# Reshaping a minibinder against a DUF3795 domain-containing protein

The surface this binder covers is made mostly of loops, rich in glycine and proline, with a few residues from neighbouring helices. It belongs to a DUF3795 domain-containing protein from Uliginosibacterium sp., and the sequence shown may be just one domain of that protein. Every structure and outcome here is computed by a model, and none has been tested in the laboratory.

The target sequence: MNKELIAYCGLYCGGCRVYQATQAGKPEHYEDGSPMVCTGCRSLGPVAAWCDTQCAIKQCCRDRGVDNCLACDDNPCDKMTGFMQDPAYPYHLEVQDNMTRLREIGPDAWVRAMEARYRCKACAQTFNWFERTCSACGQPTP

The starting design, a 74-residue minibinder: SVEREIEELLRLVDGDASDEELRRRFFDFLRRHFPDEAEFYEALVDQIISSGYSARQIVRVFLIFALRRVRRQQ

Predicted complex (target, then binder):
């Protein structure tokens, strides 16, 4: 279970709003009313539609048989560089460091560190990748 | 085979089986083939149903992804 929280691209799935809503048992929905369920891109269960069908990094990792891009000899490639440089998603800049850390400390320690990173130190609420301020208590997030 | 069982469950989803029957059969399937994960997914599915989705909707989504996973491993 823990290594399923390590996305192919190096993001921590526990920081995703769609994943968080699913795990709370209250998934969001698409416009047609169908449930927007995501249990992680490496999991046995459902994956959100954009991650399922549009993530070139996931498709490439599967095609090459690697767990993430750090294991790929071509890293950083055009797909990864474009992913990291997307200004709409500033947290994508962290993914190479995330994957380097994963190699250093292993998957169990990495997931524990990421769980702690995305938990508000003041009120223990989980925040998402976009948040710079805890929505529950207003304190800054790291 | 696990793939054949998933295909059979998807036929029930598309047929006349009640939502309660679909839920029970899906949970039995999880316990038989994914015992380490079954309790987790059962609780998750029940929480999602409580929030207003039908068992048919949720079971279908899980089965589609389970089928894709099993087919990729061959």
């Amino acid at each position: 279970m823990n290594k399923e929280l390590i996305a192919y691209c190096g993001l921590y799935c526990g920081g995703c709003r769609v994943y968080q809503a699913t795990q709370a048992g209250k998934p969001e929905h698409y416009e047609d009313g169908s449930p927007m369920v995501c249990t992680g891109c490496r999991s046995l269960g459902p994956v959100a539609a954009w991650c399922d069908t549009q993530c070139a990094i996931k498709q490439c990792c599967r095609d090459r048989g690697v767990d993430n891009c750090l294991a790929c000899d071509d890293n950083p490639c055009d797909k990864m560089t474009g992913f990291m440089q997307d200004p709409a998603y500033p947290y994508h800049l962290e993914v190479q460091d995330n994957m380097t850390r994963l190699r250093e400390i292993g998957p169990d320690a990495w997931v524990r560190a990421m769980e702690a990173r995305y938990r508000c130190k003041a009120c223990a609420q989980t925040f998402n990748w976009f948040e710079r301020t805890c929505s529950a208590c207003g304190q800054p997030t790291p | 085979s696990v793939e054949r069982e998933i295909e059979e469950l998807l036929r029930l989803v598309d047929g006349d089986a009640s939502d309660e029957e679909l839920r029970r059969r899906f949970f039995d399937f999880l316990r038989r083939h994914f015992p380490d994960e079954a309790e987790f997914y059962e609780a998750l599915v029940d929480q999602i149903i409580s929030s207003g989705y039908s068992a048919r909707q949720i079971v279908r989504v899980f089965l589609i992804f389970a089928l894709r996973r099993v087919r990729r491993q061959q």

The binder meets the target with its third and fourth helices and the loop between them. Each trial makes one or more replacements in the current lead, which at first is the starting design. Target residues are always identified as such, and all others belong to the binder.

## Trial 1: Ile48 to Arg

What happens when Ile48, in the third helix, becomes Arg? The replacement is predicted to be very harmful. Ile48 rests against target Gly25 and Pro27, whereas with Arg the model cannot place the binder reliably. Glycine and proline offer no charged partner, so this patch probably suits a nonpolar side chain better. The starting design remains the current lead.

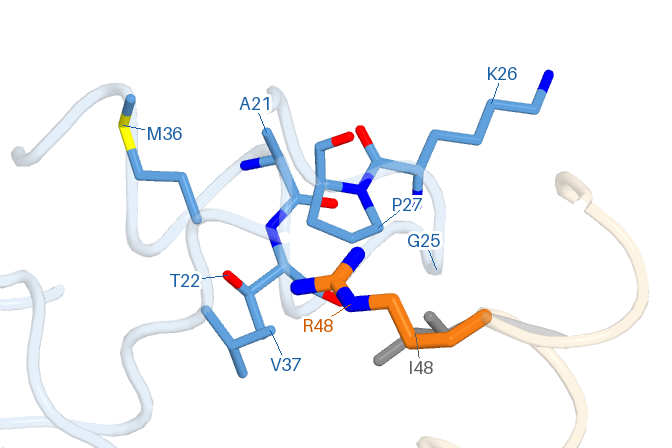
Ile48 to Arg, overlaid on the earlier design's pose, with the old side chain in gray, the new one in orange and target residues, including Gly25 and Pro27, in blue. Only one of the repeated predictions is pictured each time, with dashes for its possible hydrogen bonds; some don't hold up in repeat predictions, and the text doesn't count them.

## Trial 2: Tyr41 to Trp and Gln47 to Met

How does the binder fare with Tyr41 to Trp and Gln47 to Met, both in the third helix? It is more likely to bind, by the model. Tyr41 only grazes the target, while Trp41 lies against target Thr39 and Gly45. Met47 likewise turns a glancing contact into packing on target Ala24 and Gly25, although Ile58 leaves target Pro35.

A larger ring and a less polar chain may cover these loops more closely, but neither can be credited separately. Both pass into the current lead.

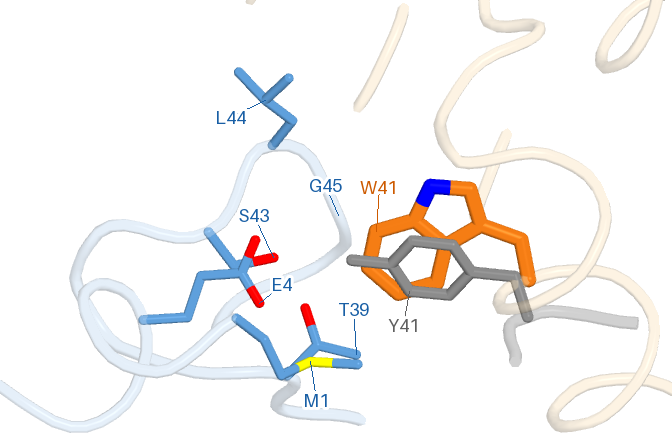
Tyr41 to Trp beside target Thr39, Ser43, Leu44 and Gly45.

## Trial 3: Tyr53 to Phe and Phe65 to Ile

What follows from Tyr53 to Phe in the connecting loop, together with Phe65 to Ile in the fourth helix? The pair is predicted to impair binding. Phe53 still touches target Pro27 and Pro35 and adds target His29, but it has no hydroxyl to hydrogen-bond to the backbone of target Pro27. Ile65 keeps target Pro46 and Asp52 while losing target Gly45 and Val47.

Either loss could be responsible, despite a new hydrogen bond from Gln57 to the backbone of target Gly33. Neither replacement is kept.

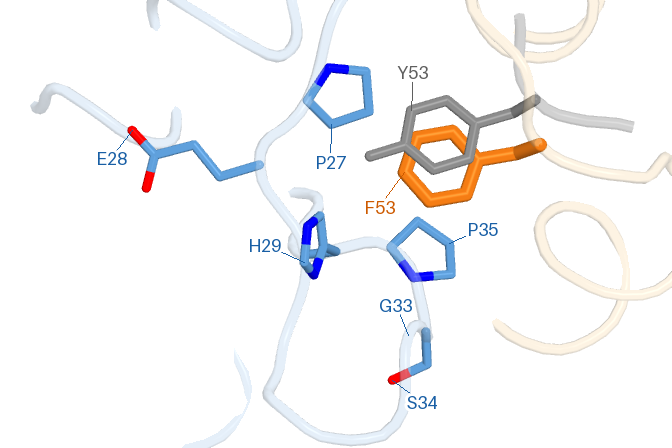
Tyr53 to Phe near target Pro27, Glu28, His29 and Pro35.

## Trial 4: Arg72 to Ala

Does Arg72 to Ala, near the end of the fourth helix, make a difference? It is predicted to be harmless, with no clear gain. Arg72 forms a salt bridge with target Asp52 but also sits near the positive charge of target Arg62. Ala makes no lasting contact, so an attraction and a repulsion disappear together and may roughly cancel. The current lead keeps Arg72.

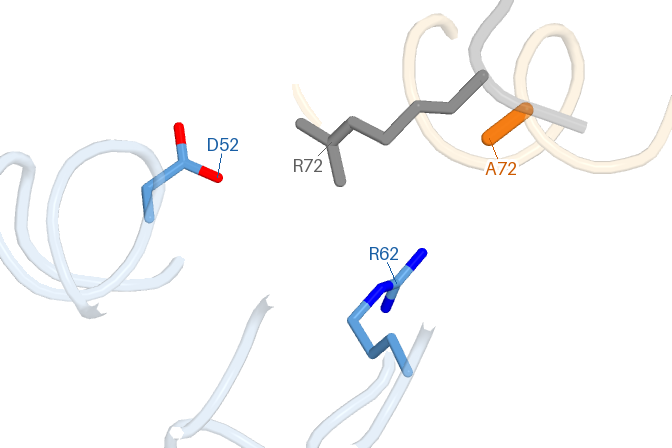
Arg72 to Ala with target Asp52 and Arg62.

## Trial 5: Ile48 to Asn and Phe65 to Asn

What if Ile48 and Phe65 both become Asn? The design is far less likely to bind, by the model. In the current lead, Ile48 covers target Gly25 and Pro27, and Phe65 covers target Gly45, Pro46, Val47 and Asp52. With small polar amides in their place, no dependable arrangement emerges. Lost hydrophobic packing is a plausible cause, though this trial cannot divide the blame. Both replacements are dropped.

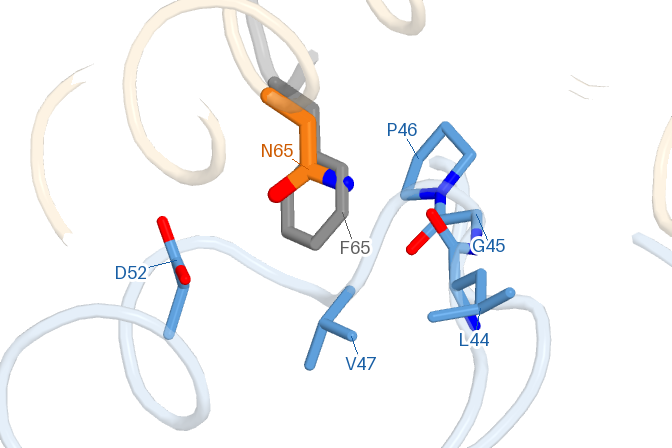
Phe65 to Asn, superposed on the earlier design's pose, with target Leu44, Gly45, Pro46, Val47 and Asp52.

## Trial 6: Tyr53 to Arg

How does the connecting loop take Tyr53 to Arg? The replacement is predicted to be harmful. Tyr53 lies against target Pro27 and Pro35 and hydrogen-bonds to the backbone of the former. Arg53 instead bonds to the backbone of target Leu44, and the binder shifts. Trp41 loses target Gly45, Ile48 loses target Pro27, and Ser51 gives up its hydrogen bond to target Gly25. The new bond apparently cannot make up for this disruption, and Tyr53 stays.

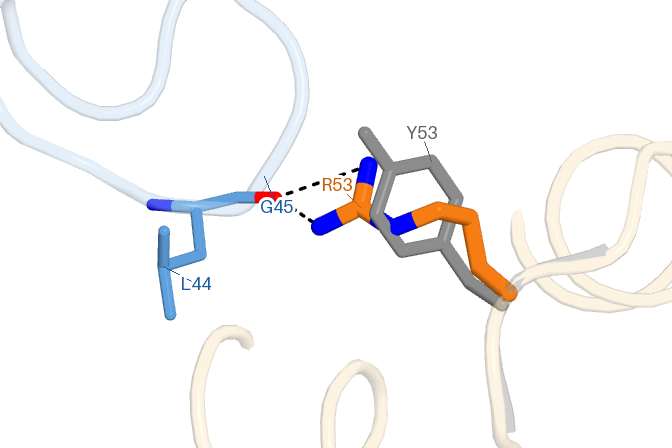
Tyr53 to Arg near target Leu44 and Gly45, with the old binder laid onto the new pose.

## Trial 7: Arg56 to Lys

What does Arg56 to Lys do in the fourth helix? It is predicted to improve binding. Both side chains are positive, and neither touches the target consistently. Elsewhere, Phe34 and Trp41 gain packing on target Leu44, while Trp41 leaves target Thr39, Ser51 leaves target Lys26, and Glu37 approaches the like charge of target Glu4. These mixed, indirect changes do not clearly explain the gain. Lys56 joins the current lead.

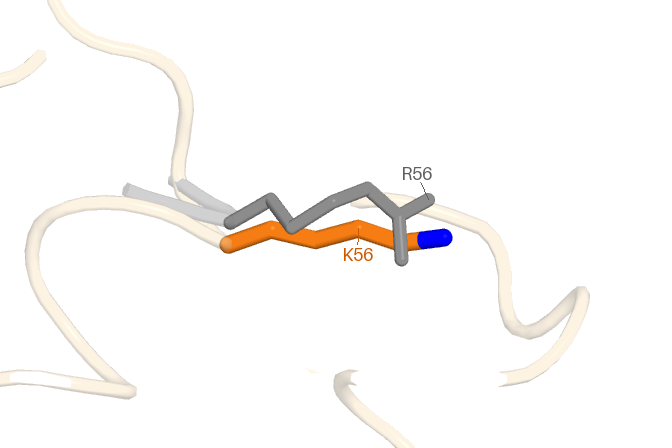
Arg56 to Lys, with no target residue near enough to draw.

## Trial 8: Glu37 to Asn

What is the effect of Glu37 to Asn in the third helix? Predicted binding is about the same. The neutral amide exchanges a likely repulsion from target Glu4 for a hydrogen bond to it. Met47 also gains target Ala24 and Tyr53 gains target His29, while Gln57 loses target Pro35. The chemistry looks attractive, but the new bond may do little more than replace bonds to water. The current lead is unchanged.

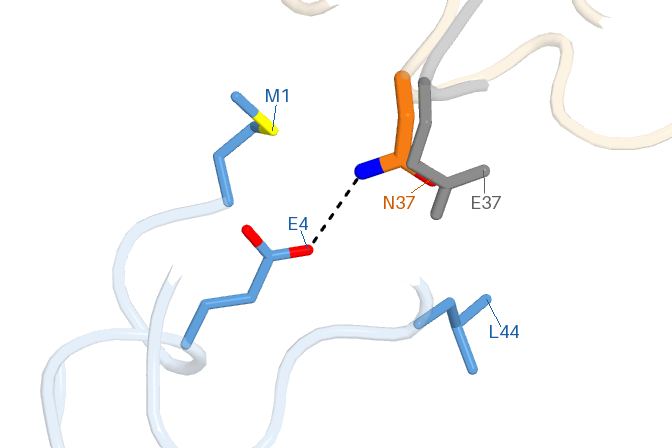
Glu37 to Asn beside target Met1, Glu4 and Leu44.

## Trial 9: Glu37 to Val and Met47 to Phe

How do Glu37 to Val and Met47 to Phe work together? They leave the design less likely to bind, by the model. Val37 removes the negative charge near target Glu4 and scarcely reaches that residue. Phe47 settles on target Ala24 and Gly25, where Met47 now only brushes the target. Tyr53 meanwhile trades target Pro35 for target Lys26 and His29. That rearrangement might be costly, but it cannot be assigned to either replacement, and neither is kept.

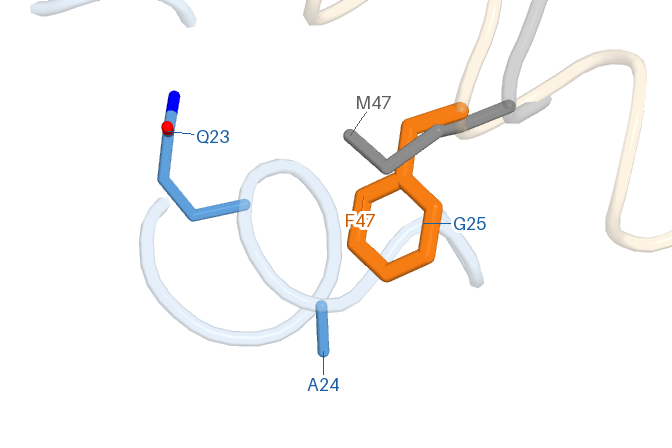
Met47 to Phe next to target Gln23, Ala24 and Gly25.

## Trial 10: Phe65 to Tyr

What comes of adding a hydroxyl with Phe65 to Tyr? The replacement is predicted to be harmless, leaving binding much as it was. Both rings lie against target Leu44, Gly45, Pro46, Val47 and Asp52. The shared aromatic ring seems to do the work, with the hydroxyl simply tolerated. Phe65 stays in the current lead.

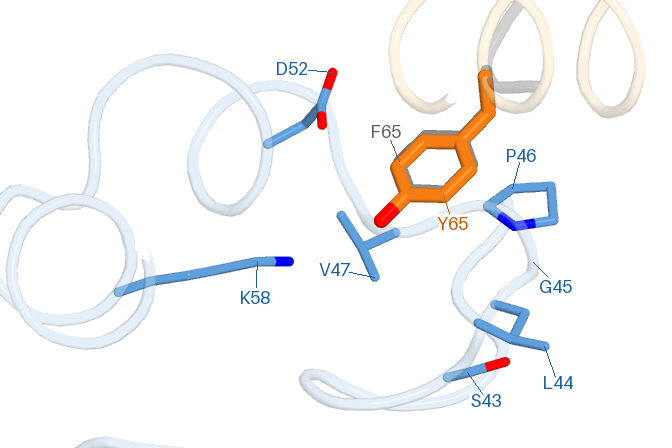
Phe65 to Tyr against target Leu44, Gly45, Pro46, Val47 and Asp52.

## Trial 11: Ser51 to Asp

How does the third helix respond to Ser51 to Asp? The design is about as likely to bind as before, by the model. Ser51 hydrogen-bonds to the backbone of target Gly25, whereas Asp51 finds no regular partner. The binder shifts: Phe34 and Trp41 leave target Leu44, Trp41 picks up target Thr39 and Pro46, and Phe40 meets target Gln23. Glu37 also moves away from target Glu4. Gains and losses may balance, and Ser51 is retained.

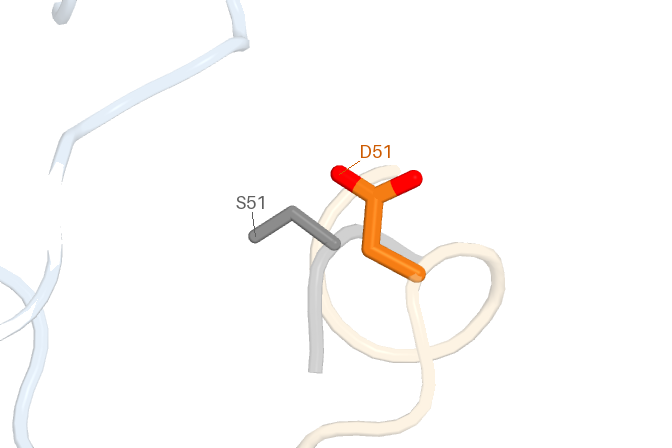
Ser51 to Asp, with the old binder laid onto the new pose and no target residue close enough to show.

## Trial 12: Ile48 to Thr

What happens with Ile48 to Thr, another branched side chain? It is predicted to impair binding severely. The current lead has Ile48 on target Gly25 and Pro27, but the variant has no trustworthy placement. Thr is smaller and uncharged, so Arg's bulk and charge cannot be the whole story here. A need for enough nonpolar surface would fit Arg, Thr and the paired Asn trial alike. Ile48 stays.

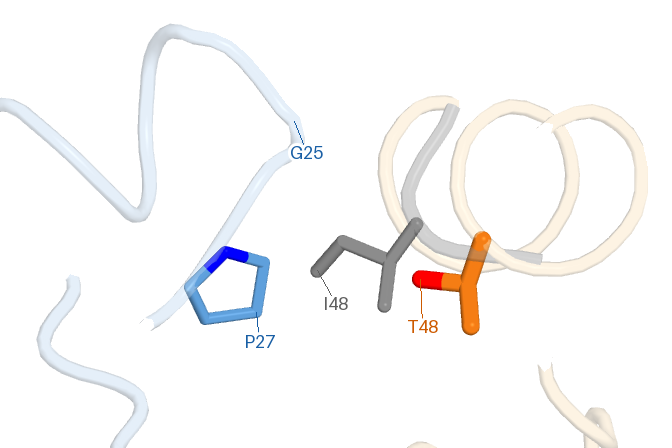
Ile48 to Thr, overlaid on the earlier design's pose, with target Gly25 and Pro27.

## Trial 13: Phe65 to Met

What does exchanging a ring for a flexible chain, Phe65 to Met, bring? It is predicted to be harmful. Met65 keeps target Gly45, Pro46, Val47 and Asp52 but loses target Leu44, as does Phe34. Since Tyr is tolerated, a broad, rigid ring probably covers this loop better than a chain that is merely hydrophobic. The current lead keeps Phe65.

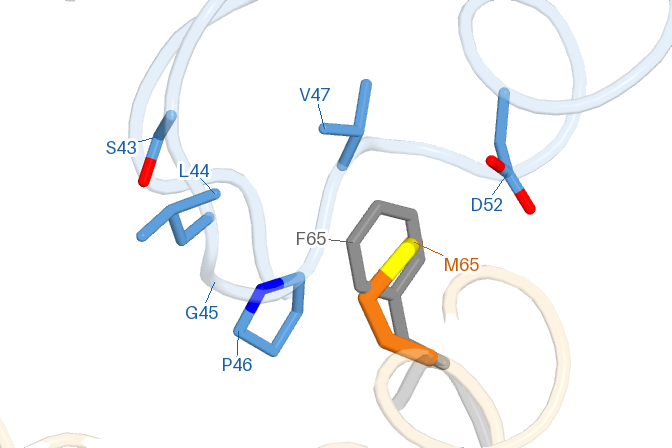
Phe65 to Met beside target Leu44, Gly45, Pro46, Val47 and Asp52.

## Trial 14: Leu44 to Gln

What if the binder's own Leu44, in the third helix, becomes Gln? The design is much less likely to bind, by the model. Leu packs against target Thr22. Gln keeps that contact and adds hydrogen bonds to the backbone of target Thr22 and to target Gln23, while Phe34 loses target Leu44.

These contacts hardly explain so large a setback. One possibility is that stripping water from the amide costs more than its new bonds repay. The replacement is discarded.

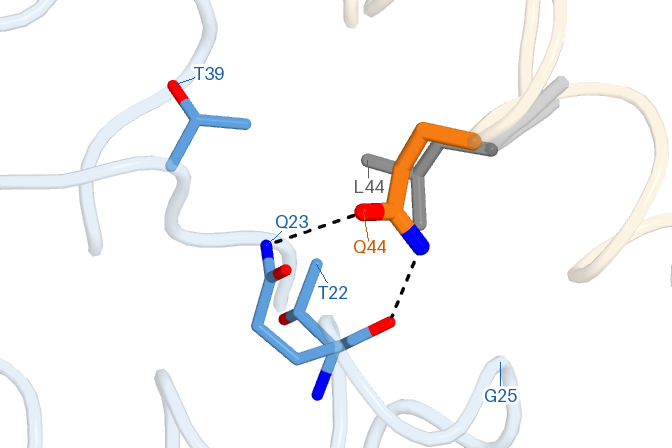
Binder Leu44 to Gln among target Thr22, Gln23, Gly25 and Thr39.

## Trial 15: Tyr53 to Phe

How does Tyr53 to Phe fare on its own? It is predicted to impair binding. In the current lead, Tyr53 hydrogen-bonds to the backbone of target Pro27 and Glu28. Phe53 preserves the packing on target Pro27 and Pro35 and adds target His29, but cannot make those bonds. Val61 also loses target Val37. Because only the hydroxyl is removed, its backbone bonds are the likeliest explanation. Tyr53 is kept.

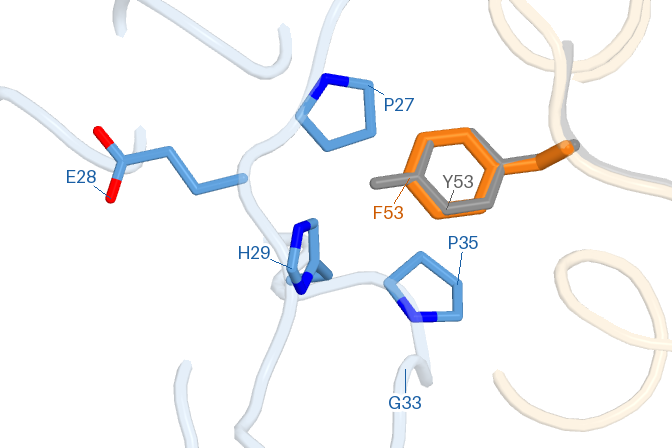
Tyr53 to Phe with target Pro27, Glu28, His29 and Pro35.

## Trial 16: Ile64 to Ser

What results from Ile64 to Ser in the fourth helix? The replacement is predicted to be helpful. Neither the hydrophobic Ile nor the small, polar Ser has a persistent contact with the target, and the only contact change is that neighbouring Phe65 loses target Val47. The contacts therefore leave the gain unexplained. Ser64 enters the current lead.

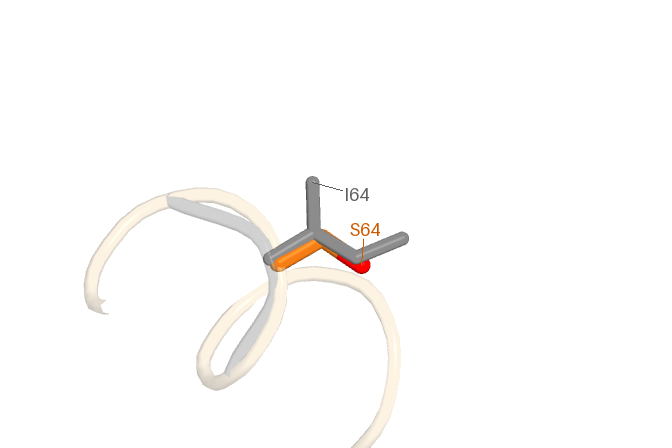
Ile64 to Ser, with no target residue within drawing distance.

## Trial 17: Tyr53 to Phe

With Ser64 in place, what does Tyr53 to Phe do? It is again predicted to be harmful. The ring still meets target Pro27 and Pro35 and gains target His29, but the hydrogen bonds to the backbone of target Pro27 and Glu28 vanish. The repeat strengthens the inference that the hydroxyl matters, and Tyr53 remains.

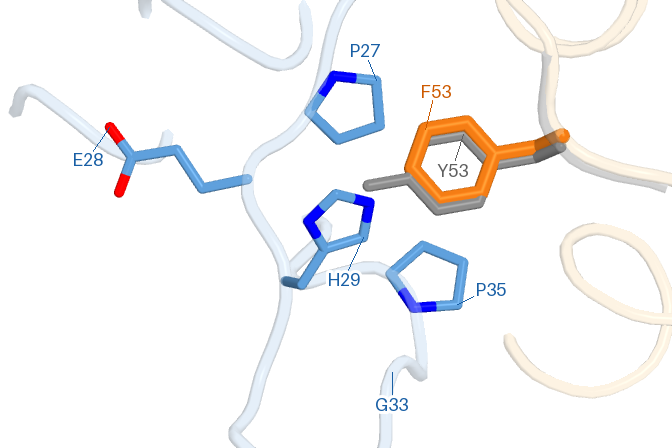
Tyr53 to Phe alongside target Pro27, Glu28, His29, Gly33 and Pro35.

## The final design

The best design overall comes from trial 16 and carries Tyr41 to Trp, Gln47 to Met, Arg56 to Lys and Ile64 to Ser. By the model, it is far more likely to bind than the starting design, and its interface is predicted with confidence.

Its sequence: SVEREIEELLRLVDGDASDEELRRRFFDFLRRHFPDEAEFWEALVDMIISSGYSAKQIVRVFLSFALRRVRRQQ

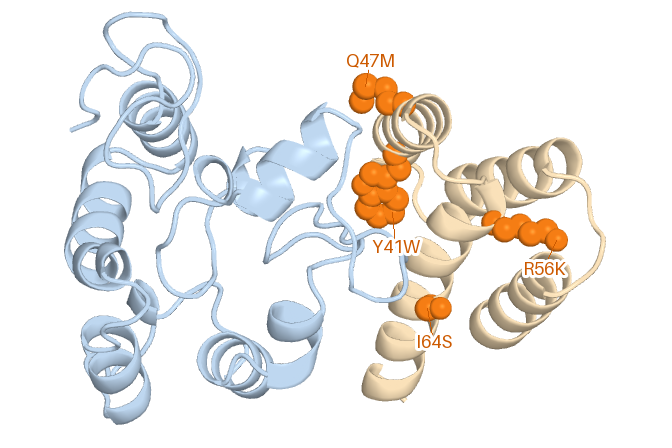
The whole final complex, with the target in pale blue, the binder in pale orange and the side chains that differ from the start as orange spheres.

## What this target wants from a binder

The predictions favor nonpolar side chains in the middle of the third helix, with binder Leu44 on target Thr22 and Ile48 on target Gly25 and Pro27. At binder position 53 they favor Tyr, whose ring meets target prolines while its hydroxyl reaches the target backbone. Position 65 does best with an aromatic ring, Phe or Tyr, across the loop around target Pro46.

Trp41 and Met47 are favored as a pair, and Lys56 and Ser64 are each predicted to help without steadily touching the target. Binder positions 37, 51 and 72 appear more forgiving, accepting Asn, Asp and Ala respectively.

Above all, the predictions argue against polar replacements at binder positions 44 and 48, even one that adds hydrogen bonds. They also disfavor giving up the hydroxyl of Tyr53 or the ring at position 65.